# Minibinder variants against Peptidase M23

The target is Peptidase M23 from Microbacteriaceae.

Target sequence, possibly a single domain: MAPRWRWPVRPPHTITRPFSPPATAYGPGHRGVDIAADPGADVLAPADGTVSFAGVVVDRPVVSIRHADGLVSSVEPVVPTVSAGERVSVGQVIGTVAAAPRHEPDGGVHLGARLHGEYVDPALLLASLRHAVLLPLDP

Starting binder sequence: GLTESEKKFKKMRKDMLKELKEGVKEVKSQKEIEEYKYGLNSPFPELADLVEGAKDKKKGKQQIVDLFKEMNSILDKRLQ

Structure prediction before any mutation:
């Protein structure tokens, strides 16, 4: 069974910092995953959707995409090549990895996933579902 | 009056600052400060969504900047 999300960067696919849900709504933690990527590399839409935000938040550019089933992705830092309201297809280039501000400690991109407004681990959406339920061949 | 997005922003700001002021009391090291700052920096594309619903988007963007400056200041002062 195919994963629900495609990786937002081309291979290699390396998570440098995993999801670490905070104990409280705004407490310390990591509300997504960091993925290794060089500045200037293409950033890709993880699924079909509509861009909900493309611009600077505080000091870095962000692209957010609304997908089916209450899912929202966000990627930062990404210099966008798309605008809010634009429809995108899975794998479509949505921007490039920004050189600045530098992501401490390792750089790259942060991928966030919200399901019905709640942060979930994006790695679960990127994982291949190898044990799909086998349907009976009978009848 | 305020839009629903502006009301949600005001409540979110209040809750974020309250949680930070309480949570920072448990921080004992510079490493924990840096982890806190890192965590604060990654979650807030949802603040951007709220600004898109605001009547004055420029003001809303500045309010987000001011919020992050205040939170970082609180963290920077914790071990001084």
């Amino acid at each position: 069974m195919a994963p629900r999300w495609r990786w937002p960067v081309r291979p290699p696919h390396t998570i440098t910092r995993p999801f670490s849900p905070p104990a409280t709504a705004y407490g310390p933690g990591h509300r997504g995953v960091d993925i290794a990527a060089d500045p200037g590399a293409d950033v890709l839409a993880p699924a079909d959707g509509t861009v909900s935000f493309a611009g600077v938040v505080v000091d870095r550019p962000v692209v957010s995409i609304r997908h089916a089933d209450g899912l929202v992705s966000s990627v930062e830092p990404v210099v966008p090549t798309v605008s809010a309201g634009e429809r995108v297809s899975v794998g479509q280039v949505i921007g490039t990895v920004a050189a600045a501000p530098r992501h401490e400690p390792d750089g790259g991109v942060h991928l966030g996933a919200r399901l019905h407004g709640e942060y979930v681990d994006p790695a679960l959406l990127l994982a291949s579902l190898r044990h799909a339920v086998l349907l009976p061949l009978d009848p | 009056g305020l839009t629903e997005s502006e009301k949600k922003f005001k409540k979110m700001r209040k809750d974020m600052l309250k949680e930070l002021k309480e949570g920072v009391k448990e921080v004992k090291s510079q490493k924990e400060i840096e982890e806190y700052k890192y965590g604060l920096n990654s979650p807030f594309p949802e603040l951007a969504d709220l600004v898109e619903g605001a009547k004055d988007k420029k003001k809303g963007k500045q309010q987000i900047v001011d919020l992050f400056k205040e939170m970082n200041s609180i963290l920077d002062k914790r071990l001084q």

All structures and outcomes here are computational predictions, assessed at the binding interface, and none is measured.

Trial 1. Asn41→Glu changes a residue in binder helix 2 whose backbone hydrogen-bonds to target Arg60. Against the target, the prediction is essentially no change from the starting design. Glu41 forms a salt bridge with Arg60, apparently trading one polar contact for another of similar worth. The starting design remains the template, the best design so far and the basis of the next trial.

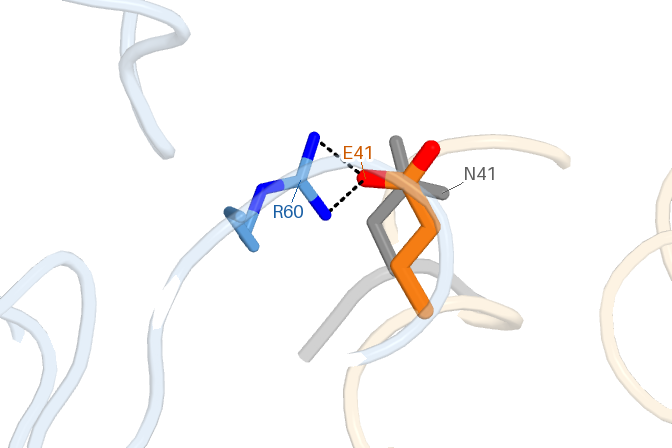
Asn41→Glu beside target Arg60, with the old side chain in gray, the new one in orange and the target in blue. Each close-up shows one of several predicted models, with close polar atoms joined by dashes; some don't hold up in repeat predictions, and the text doesn't count them.

Trial 2. Asp15→Trp replaces a helix 1 residue that rests against target Tyr26. With this mutation, the complex is predicted to form less readily. The variant cannot be placed reliably on the target, so its contacts are unknown, though the indole may be too bulky here. The template keeps Asp15.

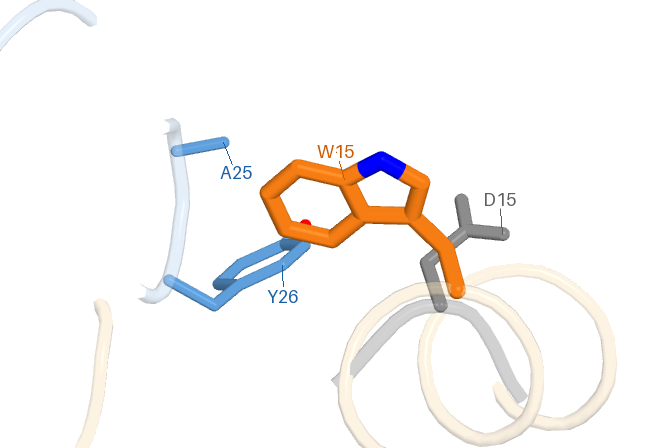
Asp15→Trp, overlaid on the template's pose, with target Ala25 and Tyr26.

Trial 3. Phe44→Tyr adds a hydroxyl to a helix 2 ring that only grazes target Tyr26 and Tyr119. Incorporating it is expected to leave affinity about the same. Tyr44 lies against target Arg31 and hydrogen-bonds to it, a gain perhaps offset by the cost of stripping water from both groups. The template is unchanged.

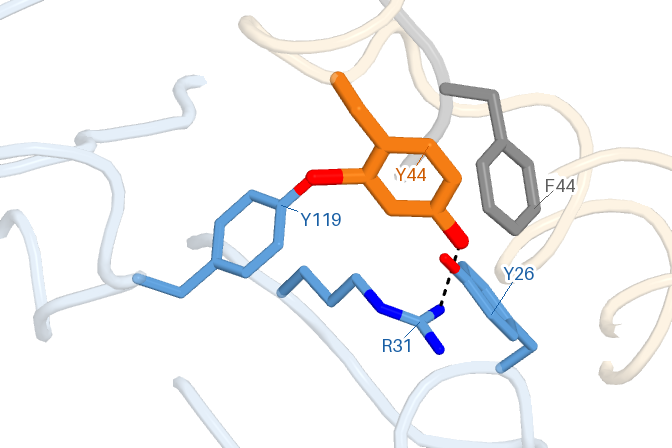
Phe44→Tyr with target Tyr26, Arg31 and Tyr119.

Trial 4. Glu19→Met and Phe68→Met come together. In helix 1, Glu19 leans on target Tyr26 and hydrogen-bonds to Thr24 and the backbone of Tyr26 and Gly27; in helix 3, Phe68 contacts target Val58. In summary, the pair is a predicted setback. No dependable bound arrangement emerges. Methionine cannot reproduce the carboxylate's hydrogen bonds, a plausible cause, but either mutation could be responsible. Neither is kept.

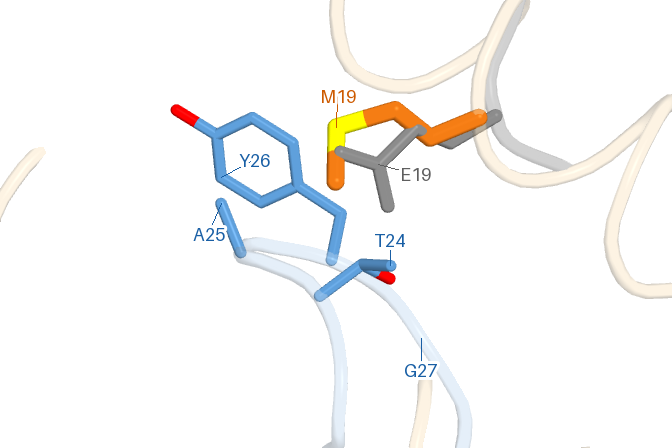
Glu19→Met, overlaid on the template's pose, with target Thr24, Ala25, Tyr26 and Gly27.

Trial 5. Pro43→His alters a helix 2 position with no consistent target contact. The modelled result is a large improvement on the template. His43 nestles against target Tyr26, Arg31 and Tyr119 and hydrogen-bonds to the last two. Nearby, binder Ser42 now meets target Arg31, binder Phe44 meets target Val57, and binder Tyr38 hydrogen-bonds to target His103. The imidazole probably suits this aromatic, polar site by offering both a flat face and hydrogen-bonding nitrogens; removing proline may also let its neighbours settle. This variant becomes the template.

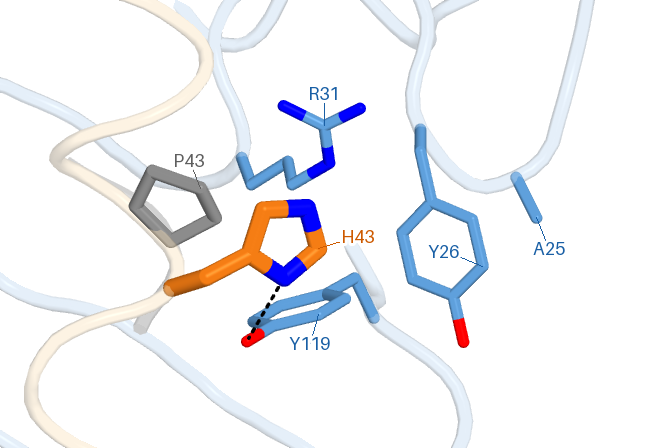
Pro43→His with target Ala25, Tyr26, Arg31 and Tyr119.

Trial 6. Asp49→His replaces a helix 2 carboxylate that hydrogen-bonds to Ser52 and Ser64 and forms a salt bridge with Arg114, all on target strands. Upon this mutation, the computed complex forms far less readily. His49 finds no lasting partner. Binder His43 and Glu46 also lose their packing against target Tyr119, and binder Tyr38 its bond to target His103. A larger, mostly neutral ring seems unable to serve the polar cluster that aspartate engages. Asp49 stays.

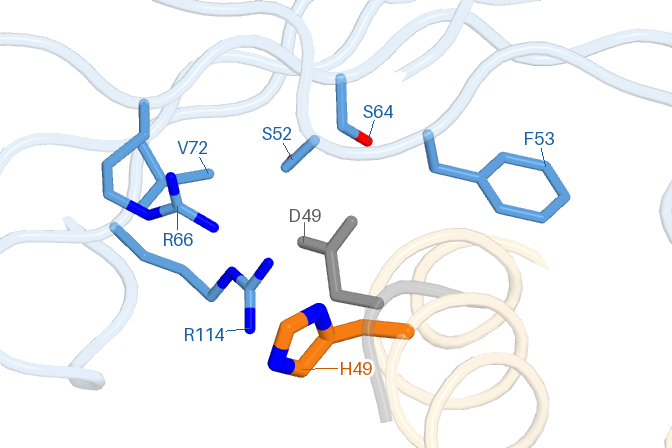
Asp49→His with target residues including Ser52, Ser64 and Arg114.

Trial 7. Tyr36→Trp and Glu52→Met change two helix 2 residues, which touch target Pro28 and Phe53 respectively. Incorporating both is predicted to boost affinity. Trp36 covers target Gly27 as well as Pro28, while Met52 stays against Phe53. The broader ring may fit the loop better, and methionine is a more natural neighbour for a phenyl ring than a charged group is, but their contributions cannot be separated. Both enter the template.

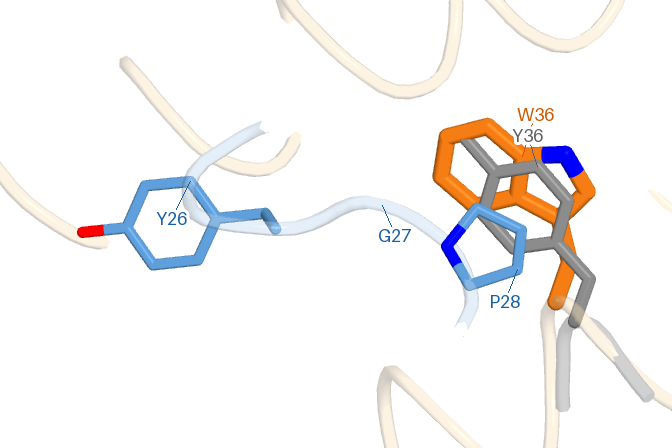
Tyr36→Trp with target Tyr26, Gly27 and Pro28.

Trial 8. His43→Arg and Asp49→Ser are paired in helix 2. His43 sits among target Tyr26, Arg31 and Tyr119, and Asp49 bonds to target Ser52, Ser64 and Arg114. The prediction amounts to a major setback. Arg43 retains the packing and hydrogen-bonds to the backbone of target Ala25, but brings positive charge close to target Arg31, which loses its hydrogen bond with binder Ser42. Ser49 scarcely reaches target Arg114. Repulsion and the missing salt bridge may both contribute, and neither mutation is retained.

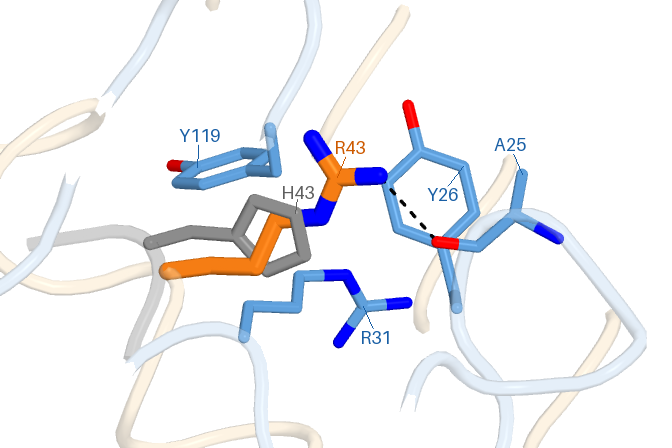
His43→Arg with target Ala25, Tyr26, Arg31 and Tyr119.

Trial 9. Glu19→Val accompanies Phe44→Tyr. Glu19 hydrogen-bonds to the target loop spanning Thr24 to Gly27, and Phe44 in this template lies against target Val57, Val58 and Arg60. The computed outcome is a regression from the template. Val19 keeps only the packing against target Tyr26. Tyr44 adds hydrogen bonds to the backbone of its three target neighbours and reaches Val62, while binder Lys61 meets target Val57. Losing the Glu19 bonds may outweigh these gains, although the neutral result for Tyr44 alone comes from a different template. Both mutations are dropped.

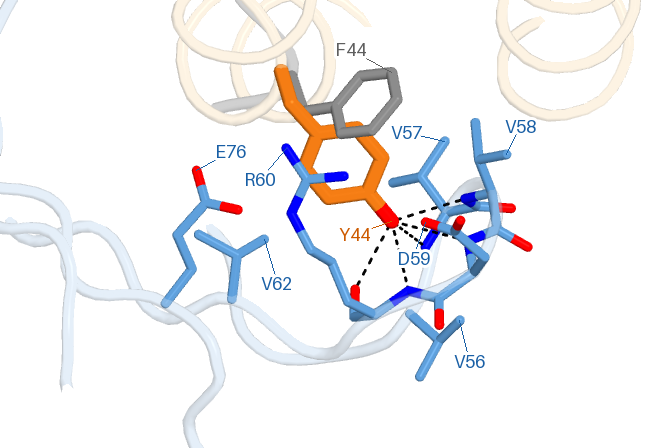
Phe44→Tyr with target residues including Val57, Val58, Arg60 and Val62.

Trial 10. Met12→Phe changes a helix 1 side chain that abuts target Tyr26. With phenylalanine here, the complex is expected to form much less readily. Phe12 still touches Tyr26, but binder His43 no longer packs against target Tyr26 or Tyr119; binder Tyr38 gains a hydrogen bond to target Arg17. The rigid ring may disturb the seating of His43 where flexible methionine accommodates it. The template keeps Met12.

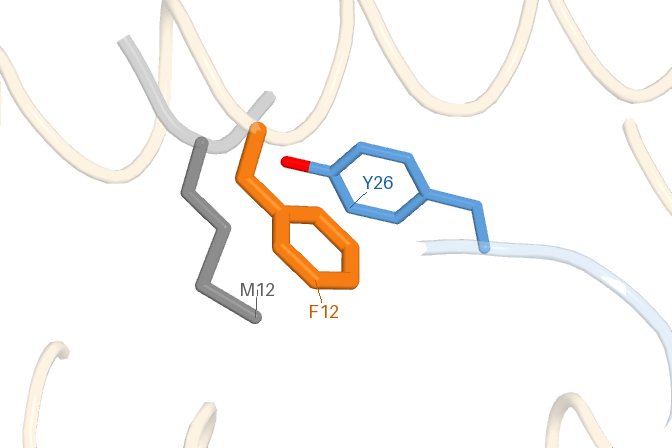
Met12→Phe with target Tyr26.

Trial 11. Pro45→Ile replaces a helix 2 residue seated on target Val62 and Ser74. Incorporating it makes little difference to predicted affinity. Ile45 keeps both contacts and reaches target Glu76. Binder Ser42 shifts its hydrogen bonding from target Arg31 to Tyr119, and binder His43 bonds to the backbone of target Ala25, but binder Phe44 leaves target Val57 and Val58. Gains and losses appear to cancel, and Pro45 stays.

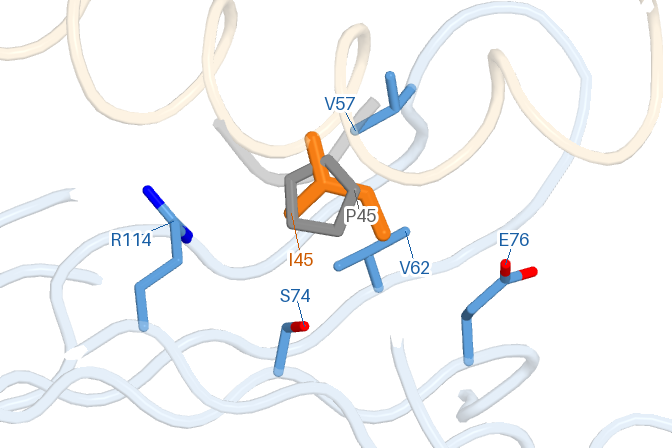
Pro45→Ile with target residues including Val62, Ser74 and Glu76.

Trial 12. Asp49→Asn puts a similarly sized amide in place of the carboxylate facing target Ser52, Ser64 and Arg114. In sum, this is a modelled setback. Asn49 hydrogen-bonds to Ser52 and Arg114 but lacks the salt bridge and the Ser64 bond. Because the shape hardly changes, the charge itself probably matters. The template retains aspartate.

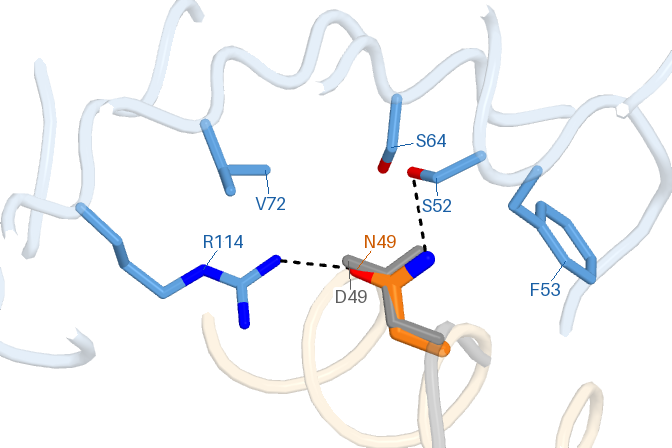
Asp49→Asn with target Ser52, Phe53, Ser64, Val72 and Arg114.

Trial 13. Ala48→Ile enlarges a helix 2 residue that touches target Phe53. Against the target, the binder shows a large predicted regression. Ile48 contacts target Val57 as well as Phe53, but binder Pro45 loses target Val62, and binder Asp49 loses its bonds to target Ser52 and Ser64. The branched side chain may wedge its neighbours away from the target's strands. Ala48 remains.

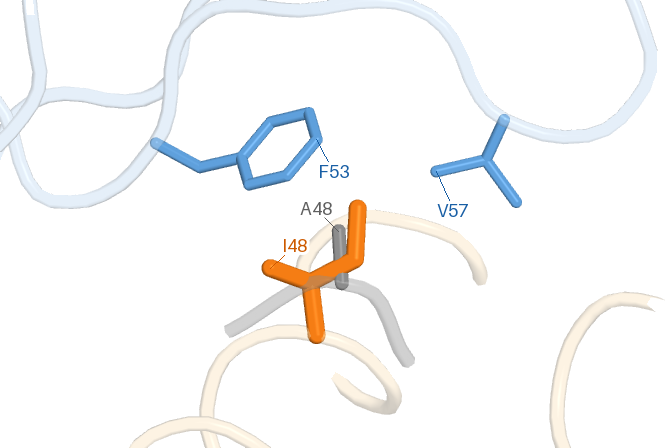
Ala48→Ile with target Phe53 and Val57.

Trial 14. Asp49→Leu places a hydrophobic side chain where aspartate engages target Ser52, Ser64 and Arg114. Upon this mutation, the modelled complex forms far less readily. Leu49 merely rests on Ser52. It can supply neither hydrogen bonds nor charge, which likely leaves these polar target groups poorly satisfied. The template is unchanged.

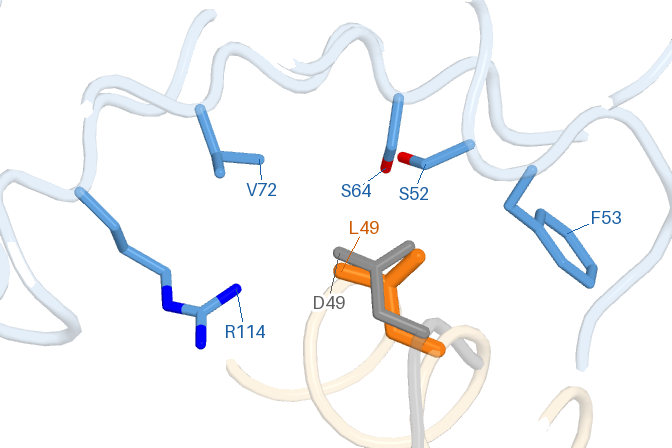
Asp49→Leu with target Ser52, Phe53, Ser64, Val72 and Arg114.

Trial 15. Tyr38→Glu replaces a helix 2 ring that lies against target Arg17 and His30 and hydrogen-bonds to His30 and Asp34. Incorporating glutamate is expected to raise affinity. Glu38 exchanges those contacts for a salt bridge with Arg17. Binder Glu35 also meets target Pro28, and binder His43 bonds to the backbone of target Ala25. Complementing the arginine's charge appears to be worth more than the ring's contacts. Glu38 joins the template.

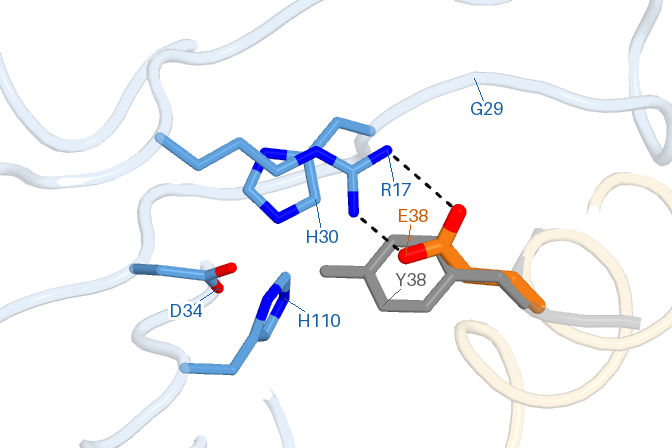
Tyr38→Glu with target residues including Arg17, His30 and Asp34.

Trial 16. Asp49→Asn is applied to the template carrying Glu38, in which Asp49 still bonds to target Ser52, Ser64 and Arg114. The computed verdict is a setback. Asn49 again hydrogen-bonds only to Ser52 and Arg114, and binder Asn41 loses its packing against target Arg60. The new acid at position 38 evidently does not make up for the one removed here, and Asp49 stays.

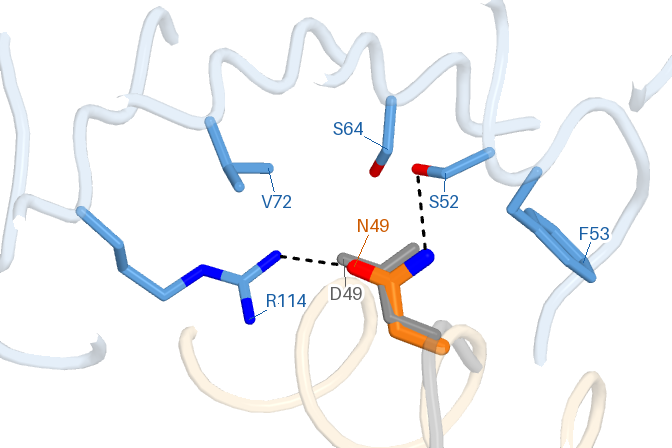
Asp49→Asn with target residues including Ser52, Ser64 and Arg114.

The best design overall comes from trial 15 and carries Tyr36→Trp, Tyr38→Glu, Pro43→His and Glu52→Met. It is predicted to be far better than the start, and its interface is modelled with confidence.

Final binder sequence: GLTESEKKFKKMRKDMLKELKEGVKEVKSQKEIEEWKEGLNSHFPELADLVMGAKDKKKGKQQIVDLFKEMNSILDKRLQ

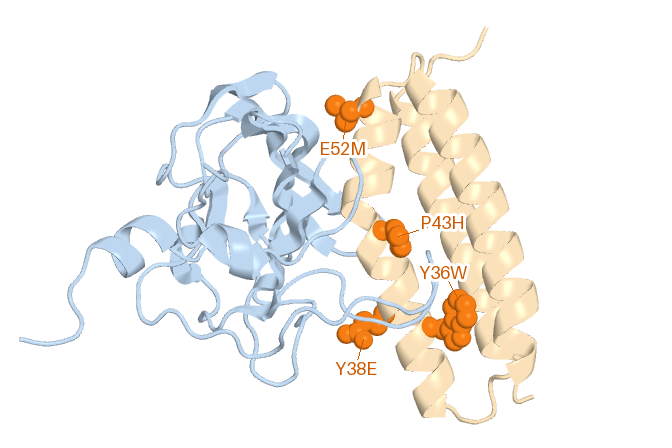
The whole final complex, with the target in pale blue, the binder in pale orange and the side chains that differ from the start as orange spheres.

The predictions favor an interface carried mainly by binder helix 2. Position 43 does best with histidine, packing and hydrogen-bonding in the site formed by target Tyr26, Arg31 and Tyr119. Acids are preferred opposite two target arginines: Glu38 facing Arg17, and Asp49 facing Arg114 with Ser52 and Ser64. Binder Trp36 and Met52 are favored as a pair, covering target Pro28 and Phe53. In helix 1, the predictions favor flexible Met12 against target Tyr26 and probably Glu19 bonding to the same loop, though Glu19 is changed only alongside other mutations. Binder positions 41, 44 and 45 each tolerate the single mutation tried, without benefit.

The predictions argue against neutral replacements for binder Asp49, against the bulkier side chains tried at positions 12, 15 and 48, and, less certainly, against positive charge beside target Arg31. Extra packing appears unhelpful when it unseats binder His43 or Asp49.